Target, a bacterial DUF5615 domain-containing protein: MEPSVRFYTDEHISHAVAIYLRQRGVDVVTAVDAGLLGAIDEAHLSYAWKHRRVLVTRDSDFLGLNAAGHKHAGIAFVPRAISIGAVLRGLLIIHTVYSAREMRGRVEFVT

Starting nanobody: QVQLQESGGGLVQAGGSLRLSCAASGSISDFNYMGWYRQAPGKQRELVAVIAGPYTVYADSVKGRFTISRDNAKNTVYLQMDSLRPEDTAVYYCNAQRRFGPGDNYWGQGTQVTVSS

Predicted complex (target, then binder):
Amino acid sequence: MEPSVRFYTDEHISHAVAIYLRQRGVDVVTAVDAGLLGAIDEAHLSYAWKHRRVLVTRDSDFLGLNAAGHKHAGIAFVPRAISIGAVLRGLLIIHTVYSAREMRGRVEFVT
Amino acid sequence: QVQLQESGGGLVQAGGSLRLSCAASGSISDFNYMGWYRQAPGKQRELVAVIAGPYTVYADSVKGRFTISRDNAKNTVYLQMDSLRPEDTAVYYCNAQRRFGPGDNYWGQGTQVTVSS
């Protein structure tokens, strides 16, 4: 049985996203929950890796960290121009389609 | 097996332009995304631009100056670089991730861009 995708949202992702996903049974931790408000990008990525959570972010600096070879449990990148509804649908699709193992090291653009 | 071939690098004066090309073996519809990264000597590789479906993402340092685009018929991704500055000097790498399977990234060999003042 493959482990389900769980998320970690950085401080730039609306708290409403975490609330709606939790109502749908998806395990989400926020930067507030983790005590990482204002932390450097490497701390967010390290936390997500350690806790086997896909990082949800709008910050393109994380794409750079991926390219530089930093390990992670997956990155769900949220383009600036999409609605909260599209964000929610895209994250639910990732949760449904991928196992946690399949998301390891992967970058998915939420569309 | 994916092969990515960059071209279009060279020496240019500040304020000038270059257009980089990345030709892929096989269909670029097989990729989740394609993009450009760069690495200056002694620095980490950094994002320049990514194209994923209808979306583009740019590093803040290049917004308004660089444009990523693709031509699906030619299986090629382009980086149009305008208003070049000496700090844009780097080796530019084409990058792609397959749509399915593990999250492996594929990289081209790199092409040198040198911007003189």

The site centred on target strand residues R106, V107, E108 and F109, with F77, P79 and T111 on one flank and helix residues L63, N66 and A67 nearby. The nanobody's CDR1 met V107 through F109, its CDR2 covered F109 and that flank, its CDR3 backbone hydrogen-bonded to R106, and its framework touched the helix. Numbering is sequential along each chain, with no antibody scheme applied.

Nothing was measured in the lab: every structure was modelled, and every effect was judged from the computed interface. Each mutant was compared with the parent, the best design up to that point.

Y33W, in CDR1, improved predicted binding. Tyrosine had rested against target V107 and F109. Tryptophan did the same and added a hydrogen bond to the V107 backbone, while binder N32 lost its own bond there. The indole probably suited this spot by offering a broad hydrophobic face and an NH donor in one side chain. This mutant became the parent.

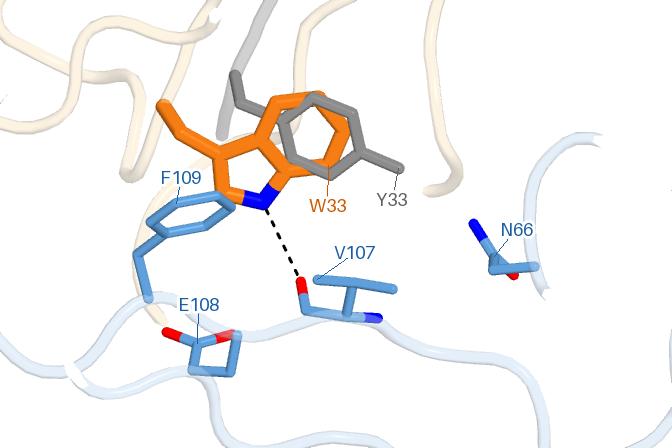
Y33W beside target N66, V107, E108 and F109, with the old side chain gray, the new one orange and target residues blue. Only one of the repeated predictions is pictured each time, with dashes for its possible hydrogen bonds; the discussion ignores those that don't recur across predictions.

F31L, also in CDR1, was predicted to be severely damaging. F31 had no consistent contact with the target, yet the mutant could not be placed on it with confidence. The contacts offered no explanation, and the parent was kept.

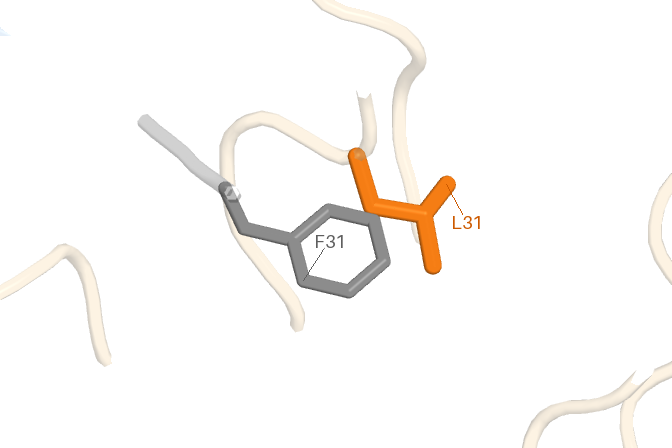
F31L, with no target residue near enough to be drawn.

M34V, at the end of CDR1, was predicted to be advantageous and was carried forward. Neither methionine nor valine maintained contact with the target. Any benefit was presumably indirect, perhaps from a β-branched residue steadying the strand next to W33.

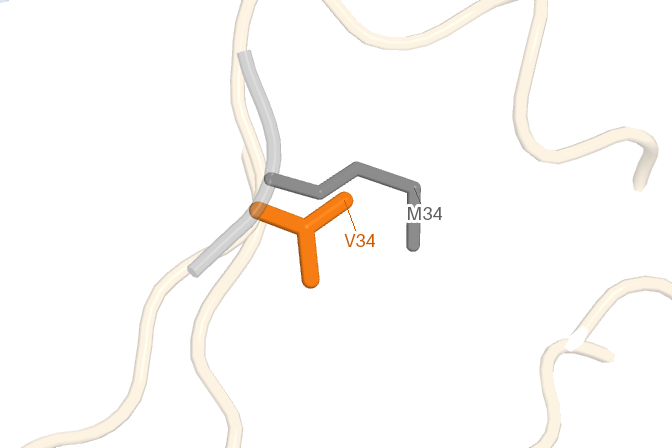
M34V, with no target residue within drawing range.

F100H, in CDR3, left predicted binding essentially unchanged. Phenylalanine had lain against target V97 and Y98, with a backbone hydrogen bond to Y98. Histidine only grazed Y98 and R106, while binder P102 picked up contact with target E102. The aromatic packing seemed dispensable or compensated, and F100 stayed.

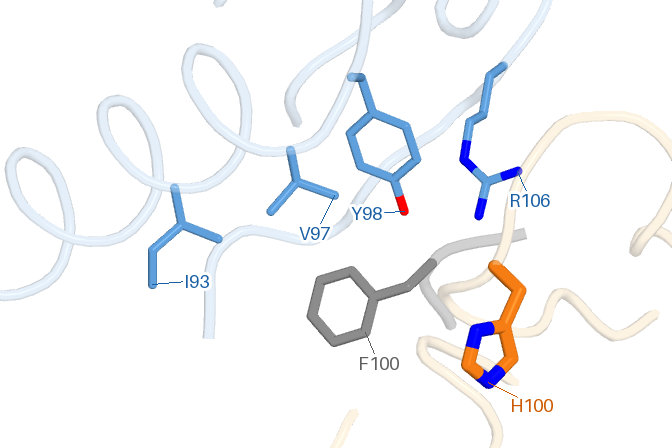
F100H near target I93, V97, Y98 and R106.

With the reversion W33Y, predicted binding was reduced. Tyrosine still covered target V107 and F109 but lacked the bond to the V107 backbone. Binder N32 also lost a bond to the F109 backbone, and new contact between binder Y55 and target I82 did not make up the difference. This supported the value of the indole's hydrogen bond, and W33 was retained.

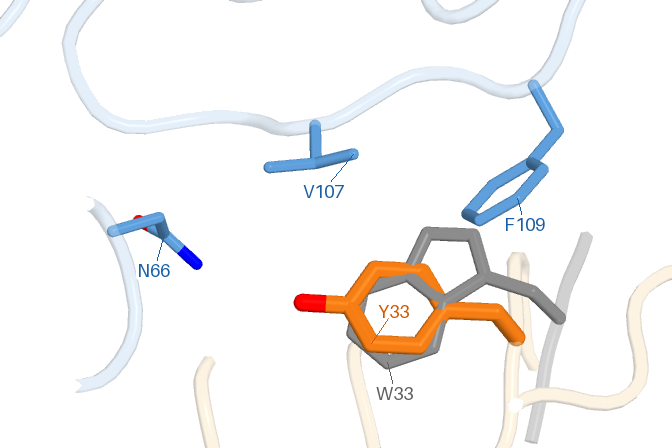
W33Y beside target N66, V107 and F109.

Y55R, in CDR2, was predicted to be damaging and was dropped. Tyrosine had spanned target P79 and T111, whereas arginine reached only T111. Binder Y37 gained a hydrogen bond to the target L63 backbone, and N32 lost its bond to the F109 backbone. A flexible, charged side chain was probably a poor partner for the nonpolar proline ring.

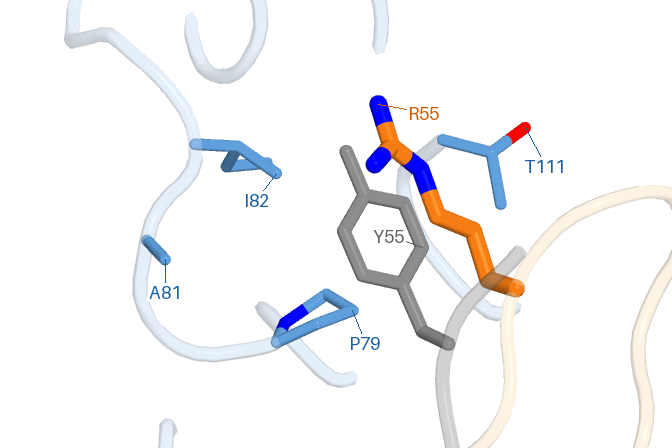
Y55R near target P79, A81, I82 and T111.

Y55V improved predicted binding, giving a new parent. Valine held both target P79 and T111 with much less bulk. Binder N32 moved its hydrogen bond from the F109 backbone to that of V107, and Y37 bonded to the L63 backbone. Since the Y37 bond had also appeared with arginine, compact hydrophobic packing was the likelier reason for the gain.

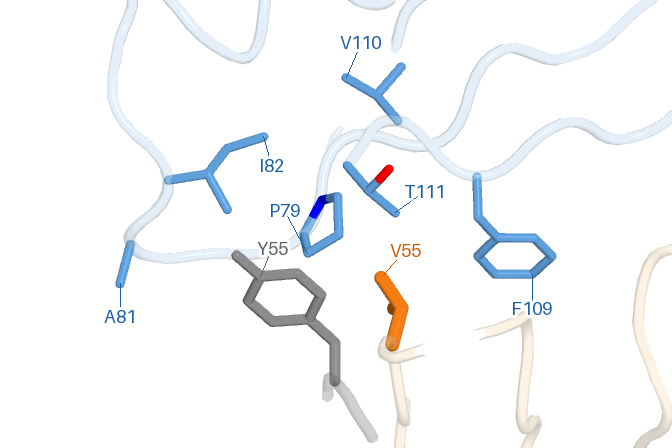
Y55V among target P79, A81, I82, F109, V110 and T111.

Q97D, at the base of CDR3, sharply reduced predicted binding. Glutamine had leaned on target R106 and hydrogen-bonded to the V107 backbone; with aspartate, no reliable binding mode emerged. Aspartate is shorter, has no side-chain donor and would bring negative charge near target E108, any of which might have outweighed attraction to R106. The substitution was discarded.

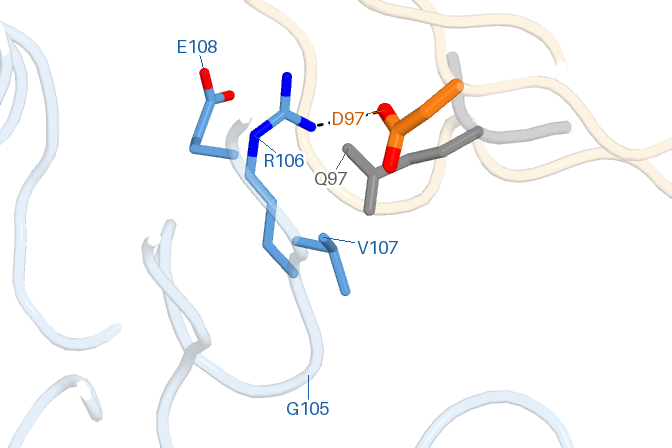
Q97D beside target G105, R106, V107 and E108.

G103F, in CDR3, was predicted to be damaging and was not kept. Glycine had brushed target G105 and R106. Phenylalanine found no lasting contact, and the backbone of binder G101 lost its hydrogen bond to R106. The loop may have needed glycine's small size or flexibility to present that backbone.

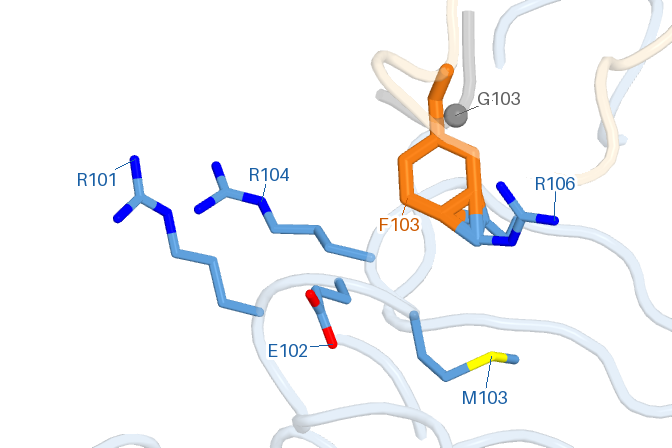
G103F near target R101, E102, M103, R104 and R106.

The double mutant V57T/R99G, spanning CDR2 and CDR3, showed greatly reduced predicted binding. Valine had touched target F77 and F109, and threonine kept only F77. Glycine preserved the backbone bond from binder position 99 to target R106. Binder F100 gained packing on target Y98, but N32 lost its bonds to V107 and E108, and Y37 its bond to L63. A hydroxyl beside aromatic rings or a looser CDR3 could have been responsible, as neither substitution was tried alone. Both were dropped.

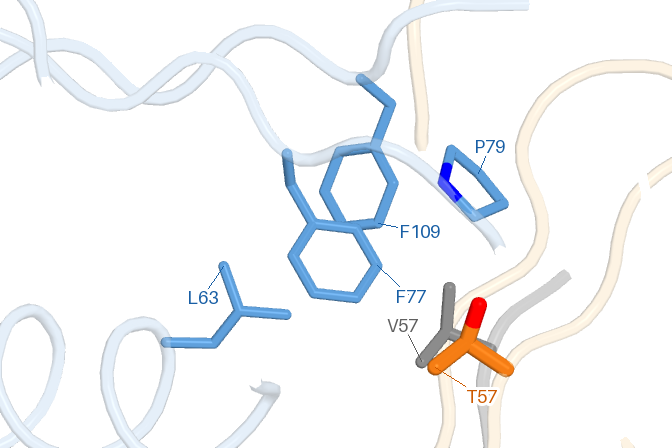
V57T from the double mutant, near target L63, F77, P79 and F109.

Q97L was predicted to be strongly damaging. Leucine still lay against target R106 but could not hydrogen-bond to the V107 backbone, and the nanobody shifted on the target. Binder N32 moved from V107 to F109, W33 lost its packing on V107, and Y37 let go of L63. The glutamine amide apparently helped hold the interface in register, and Q97 remained.

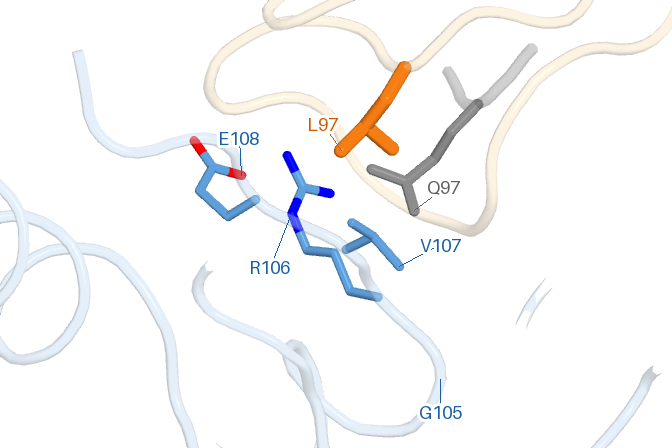
Q97L beside target G105, R106, V107 and E108.

V55S reduced predicted binding, so valine stayed. Serine lost contact with target P79 and scarcely reached T111. Small size alone was evidently not enough: the position seemed to need sufficient nonpolar surface to cover both residues.

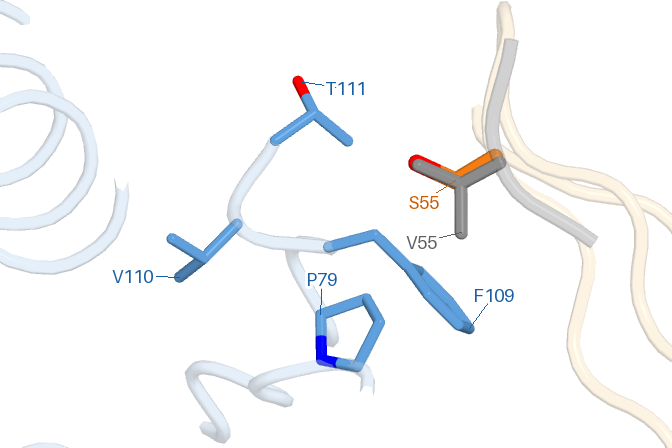
V55S near target P79, F109, V110 and T111.

F31L/N32S, in CDR1, was predicted to be advantageous and became the parent. L31, like F31, stayed clear of the target. Asparagine had hydrogen-bonded to the target V107 backbone and to E108, whereas serine only skimmed R106, V107 and E108. Binder P54 gained packing on target T111. A smaller residue at 32 may have let the loops settle differently, but the gain could not be assigned to either substitution. F31L alone had been very damaging in an earlier parent, so its effect seemed to depend on context.

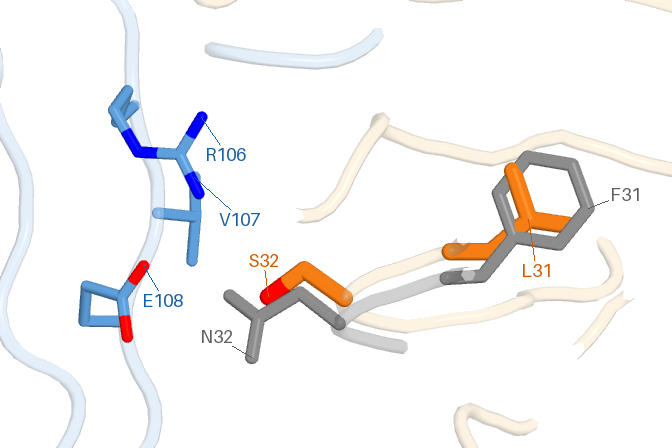
F31L/N32S with target R106, V107 and E108.

For Q97F, predicted binding was heavily reduced. In this parent, glutamine bonded to the backbone of both target G105 and V107, and phenylalanine kept only the packing on R106. Also lost were the links from binder Y37 to L63, P54 to T111 and R99 to R106. New contacts from binder S32, R45 and F100 to target E108, A67 and V97, respectively, did not compensate. Like aspartate and leucine, phenylalanine offered no side-chain donor to the target backbone, and it was rejected.

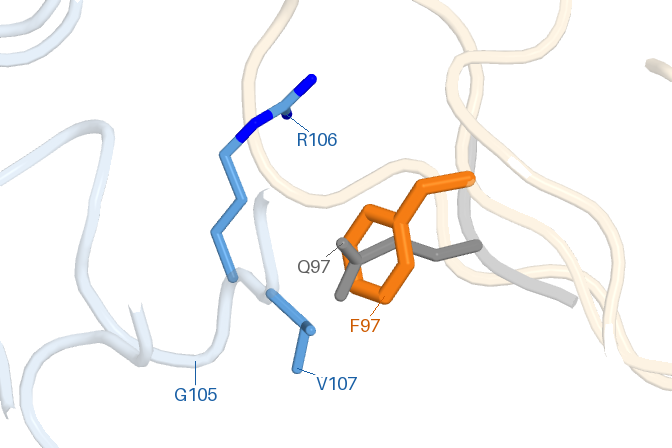
Q97F beside target G105, R106 and V107.

V57F, in CDR2, was predicted to be very damaging and was set aside. Phenylalanine kept valine's contact with target F77 and extended to S60. Binder L47 gained contact with target L63, but P54 came away from T111. The larger ring may have wedged CDR2 out of place despite the added packing.

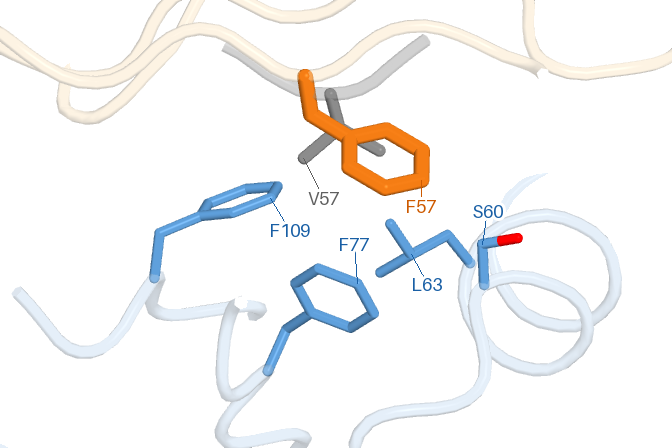
V57F among target S60, L63, F77 and F109.

S32A, in CDR1, was predicted to be tolerated. Serine's faint contact with target R106, V107 and E108 shrank to a light touch on R106, suggesting that the hydroxyl contributed little. With no clear gain, the parent was kept.

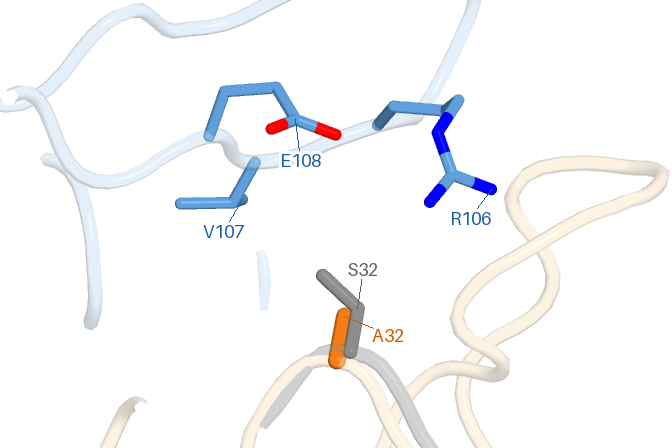
S32A near target R106, V107 and E108.

The best design overall carried F31L/N32S/Y33W/M34V/Y55V. Its interface was modelled with confidence, and its predicted binding was greatly improved over the start.

Final nanobody: QVQLQESGGGLVQAGGSLRLSCAASGSISDLSWVGWYRQAPGKQRELVAVIAGPVTVYADSVKGRFTISRDNAKNTVYLQMDSLRPEDTAVYYCNAQRRFGPGDNYWGQGTQVTVSS

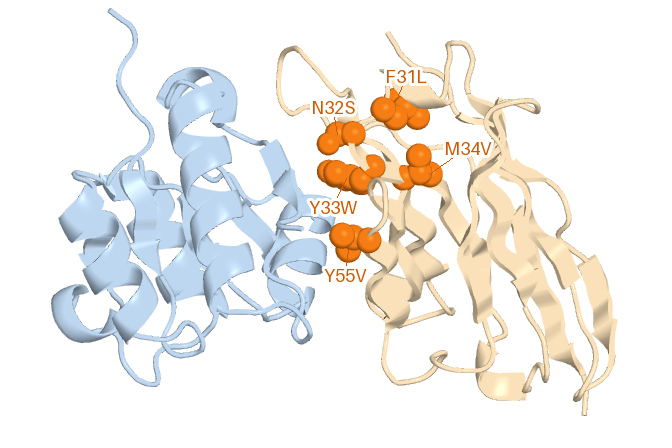
The whole final complex, with the target pale blue, the binder pale orange and side chains that differ from the start as orange spheres.

The predictions favored a binder that hydrogen-bonded to the target backbone at G105 and V107 while covering the adjacent nonpolar surface. That meant glutamine at binder position 97 and tryptophan at 33, which also packed on target V107 and F109. In CDR2, compact hydrophobic residues were favored: V55 on target P79 and T111, and V57 on F77, supported by V50 and A52 on F109 and P54 on T111. The backbone of binder R98, R99 and G101 held target R106, with glycine preferred at 103, while Y37, N105 and W107 met the target helix at L63, N66 and A67. Away from direct contact, valine was preferred at 34, and L31 was favorable only in the design that also had S32. Serine or alanine served at 32, and phenylalanine or histidine at 100. The predictions argued against acidic or hydrophobic replacements for Q97, arginine or serine at 55, and a bulky ring at 57 or 103.